Researcher: What surface does this antibody Fv cover on its target, a MoaD/ThiS family protein from Euryarchaeota?

The target sequence is: MLSQFFHLSEEDKIKIKVKLSAYYREIVGKKELNMELKEKITVNELMKMLVAEYPKLSEFTDYTMILLNHVYSDGTELIEDGDEIALFPPLDGG

The starting design is: VH: QVQLVQSGAEVKKPGSSVKVSCKASGYTSTYVFINWVRQAPGQGLEWMGEILPIEDMDYYNEKFKAKATITADKSTSTAYMELSSLRSEDTAVYYCARSNALDPSDGIYWGQGTTVTVSS VL: DIQMTQSPSSLSASVGDRVTITCRASQDVKNRVNWYQQKPGKAPKLLIYYASNLQSGVPSRFSGSGSGTDFTFTISSLQPEDIATYFCQQRRYTPYTFGGGTKVEIK

In silico complex, binder last:
Amino acid sequence: MLSQFFHLSEEDKIKIKVKLSAYYREIVGKKELNMELKEKITVNELMKMLVAEYPKLSEFTDYTMILLNHVYSDGTELIEDGDEIALFPPLDGG
Amino acid sequence: QVQLVQSGAEVKKPGSSVKVSCKASGYTSTYVFINWVRQAPGQGLEWMGEILPIEDMDYYNEKFKAKATITADKSTSTAYMELSSLRSEDTAVYYCARSNALDPSDGIYWGQGTTVTVSS
Amino acid sequence: DIQMTQSPSSLSASVGDRVTITCRASQDVKNRVNWYQQKPGKAPKLLIYYASNLQSGVPSRFSGSGSGTDFTFTISSLQPEDIATYFCQQRRYTPYTFGGGTKVEIK
Repeated sequence: MLSQFFHLSEEDKIKIKVKLSAYYREIVGKKELNMELKEKITVNELMKMLVAEYPKLSEFTDYTMILLNHVYSDGTELIEDGDEIALFPPLDGG
Repeated sequence: QVQLVQSGAEVKKPGSSVKVSCKASGYTSTYVFINWVRQAPGQGLEWMGEILPIEDMDYYNEKFKAKATITADKSTSTAYMELSSLRSEDTAVYYCARSNALDPSDGIYWGQGTTVTVSS
Repeated sequence: DIQMTQSPSSLSASVGDRVTITCRASQDVKNRVNWYQQKPGKAPKLLIYYASNLQSGVPSRFSGSGSGTDFTFTISSLQPEDIATYFCQQRRYTPYTFGGGTKVEIK
């Protein structure tokens, strides 16, 4: 299997930025988070990690609009090094 | 159809500032970015930054962060870019362009461009 | 910043010729590459989005291909109205950098 080179480089260095607005900023206490991931995960899996760190987010996760690199995401995309994720509440508020 | 109409040409002295406007008319989606792109005479295109007006989130090319301030007024569907401390090398055509965060197939609509000339 | 190395910088071809322009990204940009046409004194016009999707209203002689770092734009049969400068742009990571452009002329 030729994956040994790609396997090592991909798993060690995933740095991302998560931008937050409205309720998410109030719950997390910051406009943005700089996160380091040990492996590639989906946007949905990132949301689970954030809920684990900040349990109050669970009240809004079903209604969250997600942009991955400034384009709508349904949560199934894999996160790559350097990605920016933006999380927004639903337009009709909460 | 969606149209982006920019403010008129400007002739400025070195050291002054200029504020270029970009008004969207026709249909406008709520989750759109307004991008700013410059083109110096006879040169290529440089992305300067963008704003998502619905969330008041802006993003800058670091090259232009000290030069440009990007803002938007949702009530008038107008985006602005202010260039400060103008120098002759800031002479260029400045374009605004709209991209749709929700639907990439919606295309990109460009303003007609605003020529800014900086001369003594 | 991601460099987009576009080649050639200019070309001259006859009406009906197949024209090929390339862009190479300094990093993996997936399929997040657009191609634009710009005529003198005019704003750029989007032709191809997401590397290979033809924008509505654009003639089918224009096409794009590629993913990752290597991208190709093709005019299958050059027409007189295709005289313009063509640019690639990556939109995976900010700043959304453009290639240097390719000026296309008719012989």

Modeller: It covers a face of the target's strands and the adjoining loops, with hydrophobic M65, L67, F88 and L91, polar S21 and H70, and acidic E80, D83 and E84. None of these designs has been made or assayed, so structures and outcomes alike are predictions. Numbering is sequential along each chain rather than by an antibody scheme. Binder residues are marked heavy or light, and all others belong to the target.

Researcher: The starting design is the incumbent, our best so far. The first variant combines heavy F33D and light R92G. The phenylalanine rests on L67 and H70, and the arginine forms a salt bridge with D83. What happens?

Modeller: Computed binding goes down sharply, and the complex has no reliable arrangement. Replacing a packing ring with a charge and removing a salt bridge could each be costly, but their effects cannot be separated.

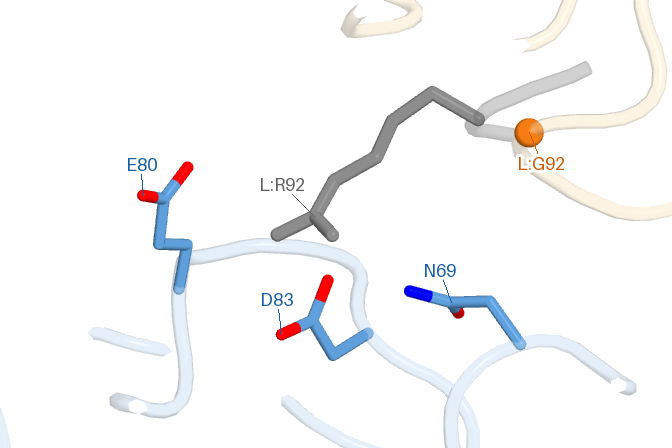
Light R92G is shown with the old side chain in gray, the new residue in orange and target N69, E80 and D83 in blue. Here and below, any dashes link polar atoms that lie close in one sampled model; the text counts only contacts that most of the models share.

Researcher: What about light T94H, in CDR-L3, where the threonine only grazes H70?

Modeller: It is predicted to diminish binding greatly, leaving the antibody's placement uncertain. A bulky ring may not fit so close to H70.

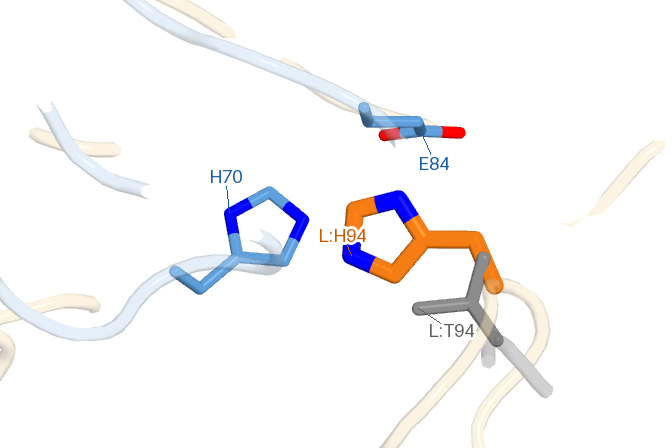
Light T94H is shown with target H70 and E84.

Researcher: Heavy E55, in CDR-H2, hydrogen-bonds to S21 and lies against F88. How does heavy E55K fare?

Modeller: Computed binding goes down. Lysine keeps the F88 contact but loses the bond to S21, so the site probably holds a long, charged side chain with less to compensate for it.

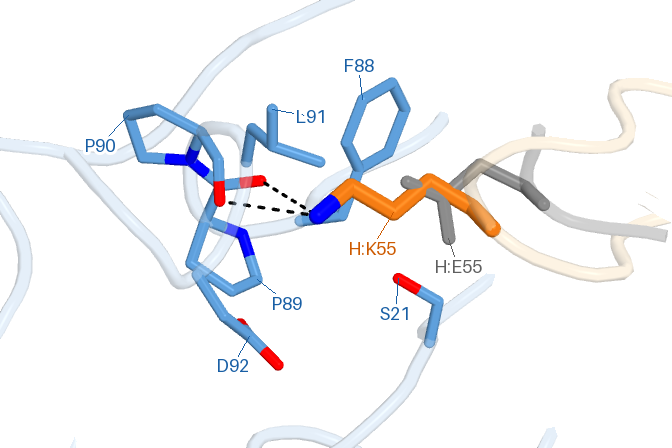
Heavy E55K is shown with target S21, F88 and the stretch from P89 to D92.

Researcher: Light Y93 sits against G82. What does light Y93D do?

Modeller: This edit is predicted to diminish binding. Aspartate hardly reaches G82, although heavy P104 picks up V71. The likely costs are the lost ring surface and a negative charge beside an already acidic loop.

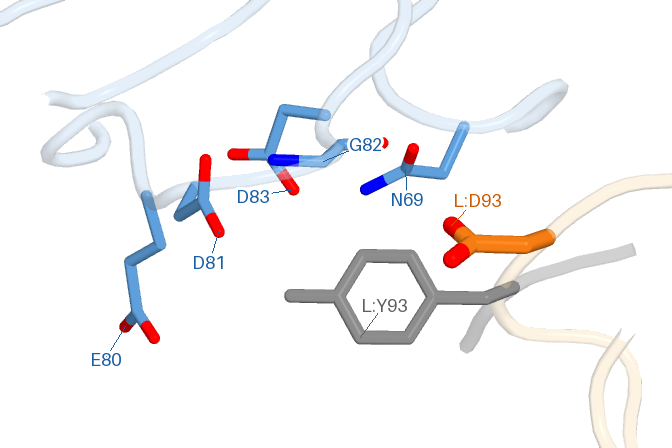
Light Y93D is shown with target N69, E80, D81, G82 and D83.

Researcher: And heavy T30I, in CDR-H1, where the threonine just brushes L91?

Modeller: Computed binding goes up, and this variant becomes the incumbent. Isoleucine packs against L91, and elsewhere light T94 gains a hydrogen bond to E84. A larger, nonpolar side chain plausibly makes a better neighbour for the target's leucine.

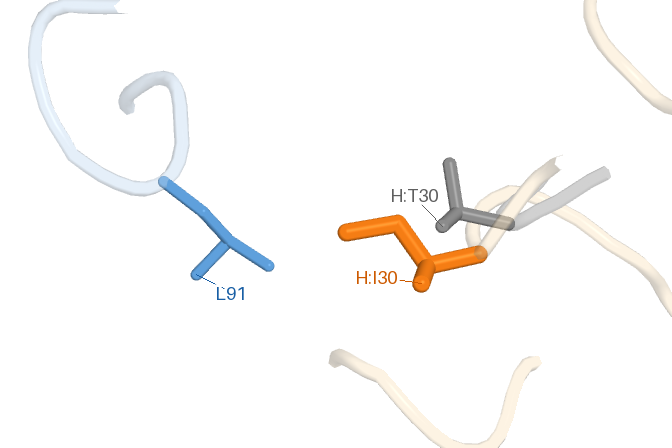
Heavy T30I is shown with target L91.

Researcher: Heavy I54 also leans on L91. What comes of heavy I54V?

Modeller: Computed binding stays about level, so the incumbent stands. The shorter valine makes no consistent contact with the target, which suggests that this particular touch on L91 contributes little.

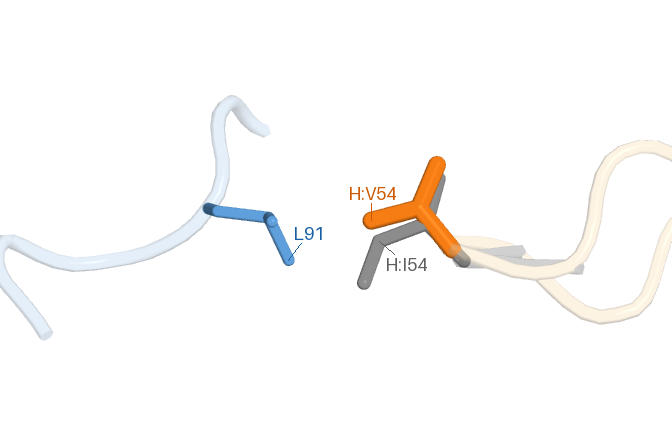
Heavy I54V is shown with target L91.

Researcher: Light K30, in CDR-L1, forms a salt bridge with E80. How does light K30R compare?

Modeller: It is predicted to diminish binding. Arginine still pairs with E80, so the contacts do not explain the drop.

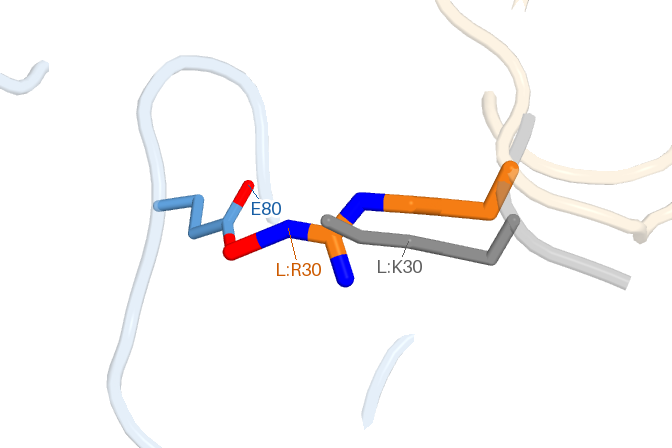
Light K30R is shown with target E80.

Researcher: Heavy E55A replaces the glutamate that hydrogen-bonds to S21 and, in the incumbent, lies against both S21 and F88. What is the result?

Modeller: The edit is predicted to boost binding, and it joins heavy T30I in the incumbent. Alanine still touches F88 and bonds to S21 through its backbone. Heavy D56 gains a salt bridge with R25, and light Y93 a hydrogen bond to D83. A small residue may let the loop settle without holding a charge beside F88.

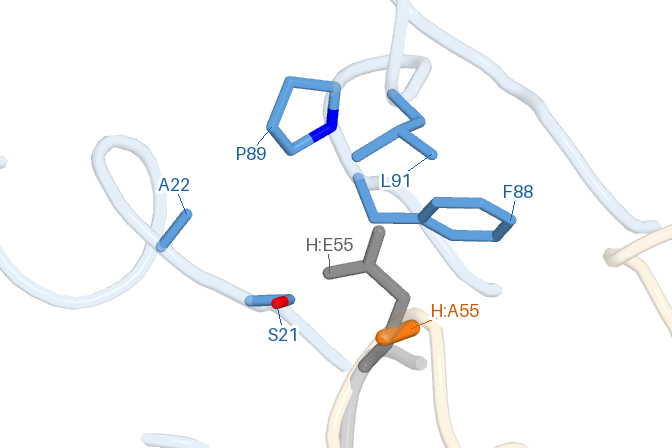
Heavy E55A is shown with target S21, A22, F88, P89 and L91.

Researcher: Next come heavy M57I and light Y96F together. The methionine contacts K19, L20, S21 and A86, while the tyrosine both touches and hydrogen-bonds to H70.

Modeller: Computed binding goes up, and both edits enter the incumbent. Isoleucine meets K19, S21 and F88, and phenylalanine stays against H70 without the hydrogen bond. Heavy I30 gains contact with D92, and light T94 adds packing and a backbone hydrogen bond with E84. The branched isoleucine may fit the strand surface better, but neither edit can be credited alone.

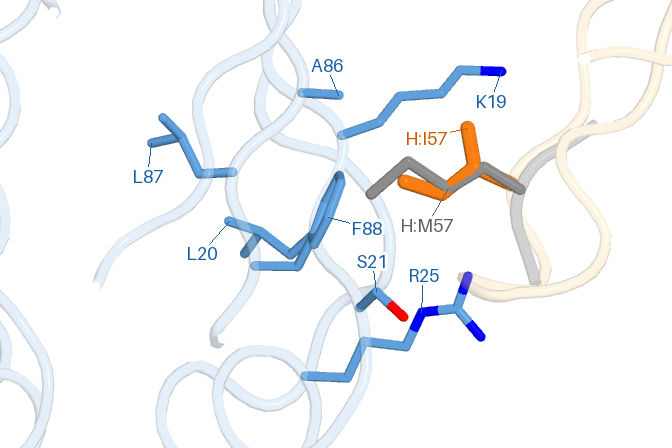
Heavy M57I is shown with target residues including K19, L20, S21, A86 and F88.

Researcher: Light Y50, in CDR-L2, makes only glancing contact with V71. What about light Y50M?

Modeller: Computed binding is essentially unchanged, and the edit is not kept. Methionine finds no lasting partner, while heavy P104 comes against V71. The edited position appears peripheral.

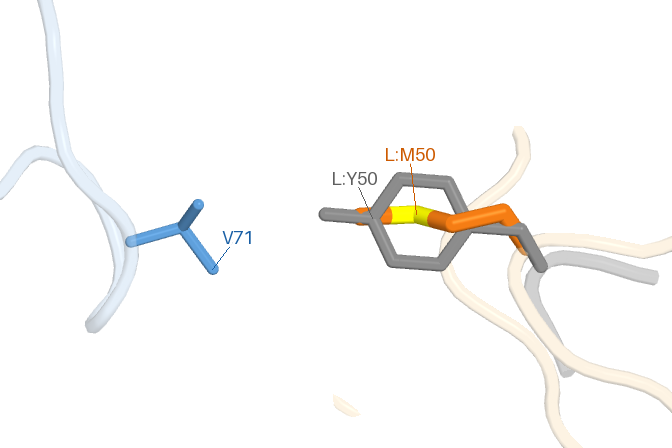
Light Y50M is shown with target V71.

Researcher: Heavy L102, in CDR-H3, rests on Y72, and light F96 on H70. What follows from heavy L102N with light F96N?

Modeller: Computed binding holds about steady, and the incumbent stays. Heavy N102 only skims Y72, light N96 has no stable contact, and light Y93 loses its packing with N69 and its bonds to D81 and D83. Gains elsewhere may compensate: heavy D58 forms a salt bridge with K19, heavy Y59 meets E84, and light R32 meets V71.

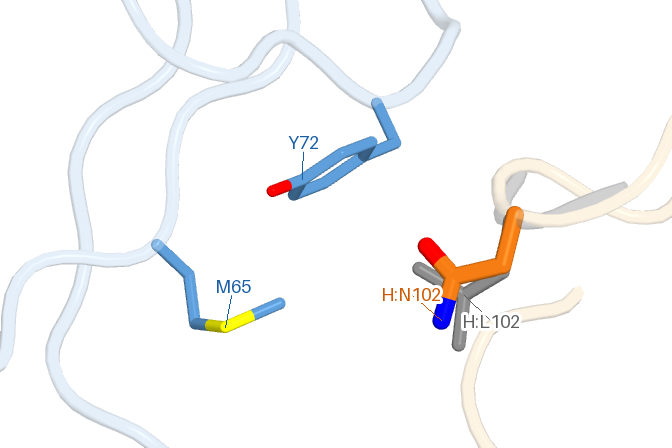
Heavy L102N is shown with target M65 and Y72.

Researcher: Heavy A101 touches L67, and its backbone hydrogen-bonds to that of Y72. How does heavy A101S do?

Modeller: There is little change in computed binding, so alanine remains. Serine preserves both interactions, though heavy I57 loses F88. A bond between backbones probably depends little on the side chain.

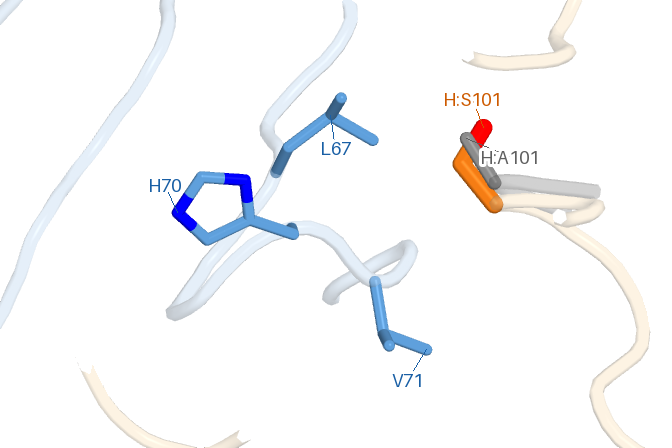
Heavy A101S is shown with target L67, H70 and V71.

Researcher: Another variant pairs heavy I54K with heavy A101L, changing the isoleucine on L91 and that same alanine by L67 and Y72.

Modeller: Computed binding again barely moves, and neither edit is carried forward. Lysine lies against L91, presumably using its hydrocarbon stem, and leucine retains the L67 contact and the backbone bond to Y72. Heavy I30 and heavy Y31 gain packing with L91. Both edited sites seem to have room for variety.

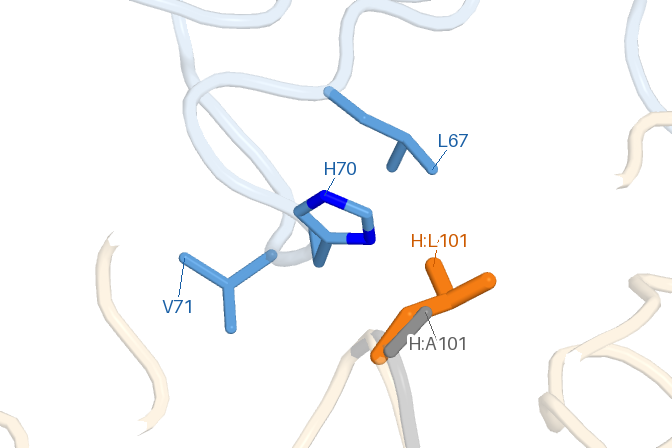
Heavy A101L is shown with target L67, H70 and V71.

Researcher: What about heavy E50Q with heavy A55L? The glutamate hydrogen-bonds to H70, and the alanine has its backbone bond to S21 and its contact with F88.

Modeller: Together they are predicted to diminish binding severely. Those interactions survive, and leucine adds packing with S21, but heavy L52 and heavy I57 come off F88, and heavy I30 off D92. Leucine may push its neighbours away from the target, although the lost charge near H70 could also matter.

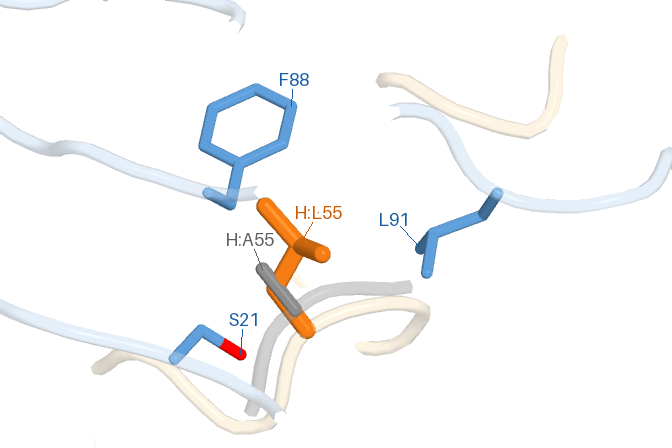
Heavy A55L is shown with target S21, F88 and L91.

Researcher: Heavy L102F puts a ring in place of the leucine on Y72. What is the effect?

Modeller: Computed binding is much the same, leaving the incumbent in place. Phenylalanine reaches M65 as well as Y72, while heavy I30 loses D92. Taken with the asparagine variant, this suggests a permissive position.

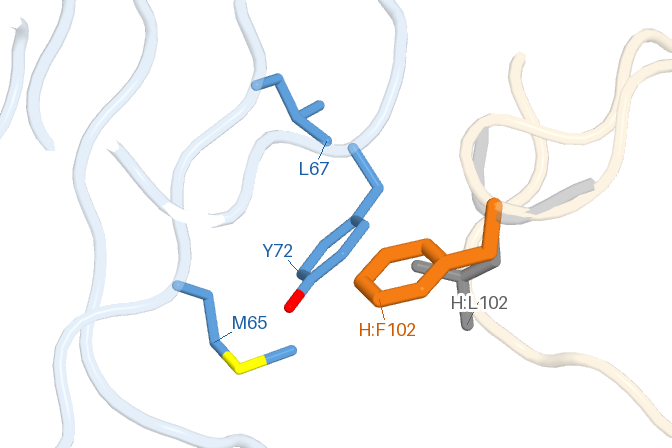
Heavy L102F is shown with target M65, L67 and Y72.

Researcher: Now take heavy F33Q with heavy D56E. The phenylalanine covers L67 and H70, and the aspartate holds R25 by a salt bridge and a backbone hydrogen bond.

Modeller: The pair leaves computed binding roughly where it is and is not kept. Glutamine hydrogen-bonds to the backbone of H70, and glutamate retains only the backbone bond to R25. Heavy I57 trades F88 for L20, heavy P104 gains V71, heavy I30 loses D92, and heavy A55 loses its bond to S21. The ring thus seems replaceable by a neutral polar group that finds a partner.

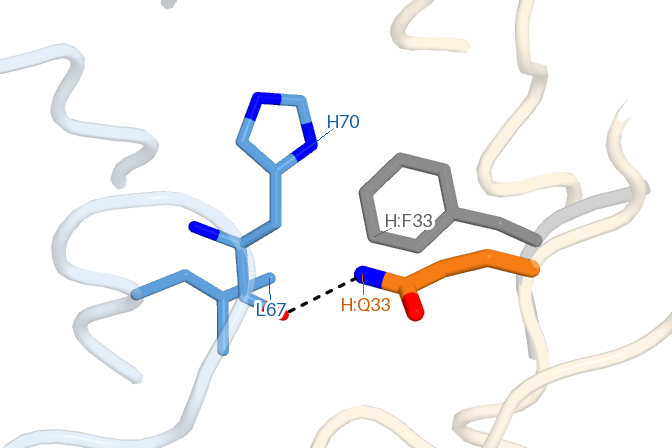
Heavy F33Q is shown with target L67 and H70.

Researcher: And heavy A55F alone, at the alanine that bonds to S21 and touches F88?

Modeller: Computed binding goes down. The ring spreads across S21, F88, P89 and L91, while heavy Y59 gains E84 and light T94 gains H70. However, the backbone bond to S21 disappears, heavy Y31 loses its bond to the L91 backbone, heavy I57 leaves F88, and heavy I30 leaves D92. Bulk here probably makes its own contacts at its neighbours' expense.

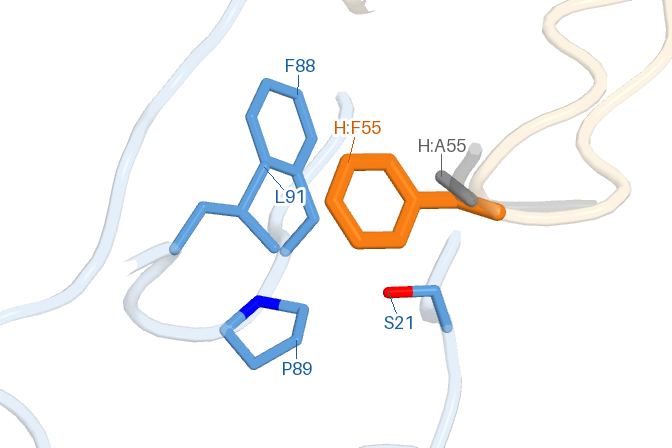
Heavy A55F is shown with target S21, F88, P89 and L91.

Researcher: Which design comes out best overall?

Modeller: The incumbent carrying heavy T30I, heavy E55A, heavy M57I and light Y96F. Its computed binding is far above that of the start, and its interface is predicted with confidence.

Its sequence is: VH: QVQLVQSGAEVKKPGSSVKVSCKASGYTSIYVFINWVRQAPGQGLEWMGEILPIADIDYYNEKFKAKATITADKSTSTAYMELSSLRSEDTAVYYCARSNALDPSDGIYWGQGTTVTVSS VL: DIQMTQSPSSLSASVGDRVTITCRASQDVKNRVNWYQQKPGKAPKLLIYYASNLQSGVPSRFSGSGSGTDFTFTISSLQPEDIATYFCQQRRYTPFTFGGGTKVEIK

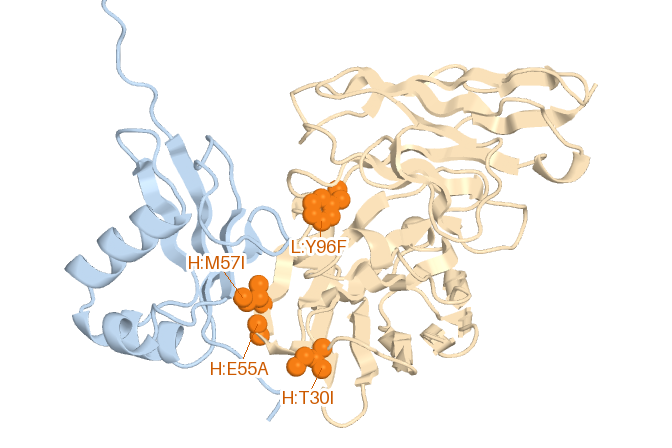
The whole final complex is shown with the target in pale blue, the binder in pale orange and the side chains that differ from the start as orange spheres.

Researcher: So what does this target want from a binder?

Modeller: The predictions favor hydrophobic cover around F88 from heavy Y31, heavy L52, heavy A55 and heavy I57, with nonpolar heavy I30 beside L91 and D92. Heavy position 55 does best small and uncharged, with its backbone bonded to S21 and acidic heavy D56 next door facing R25.

Around H70, the best design places heavy F33, heavy E50 and light F96, though each ring gives way to an amide in a paired variant with little predicted cost. Heavy A101 supplies a backbone bond to Y72. The acidic loop is met by positive light K30 and light R92 at E80, aromatic light Y93 over G82, and small, polar light T94 at E84. Heavy positions 54, 101 and 102 and light position 50 tolerate the edits tried.

The predictions argue against bulk or charge at heavy 55, histidine at light 94, aspartate at light 93, arginine at light 30, and the combination of heavy F33D with light R92G.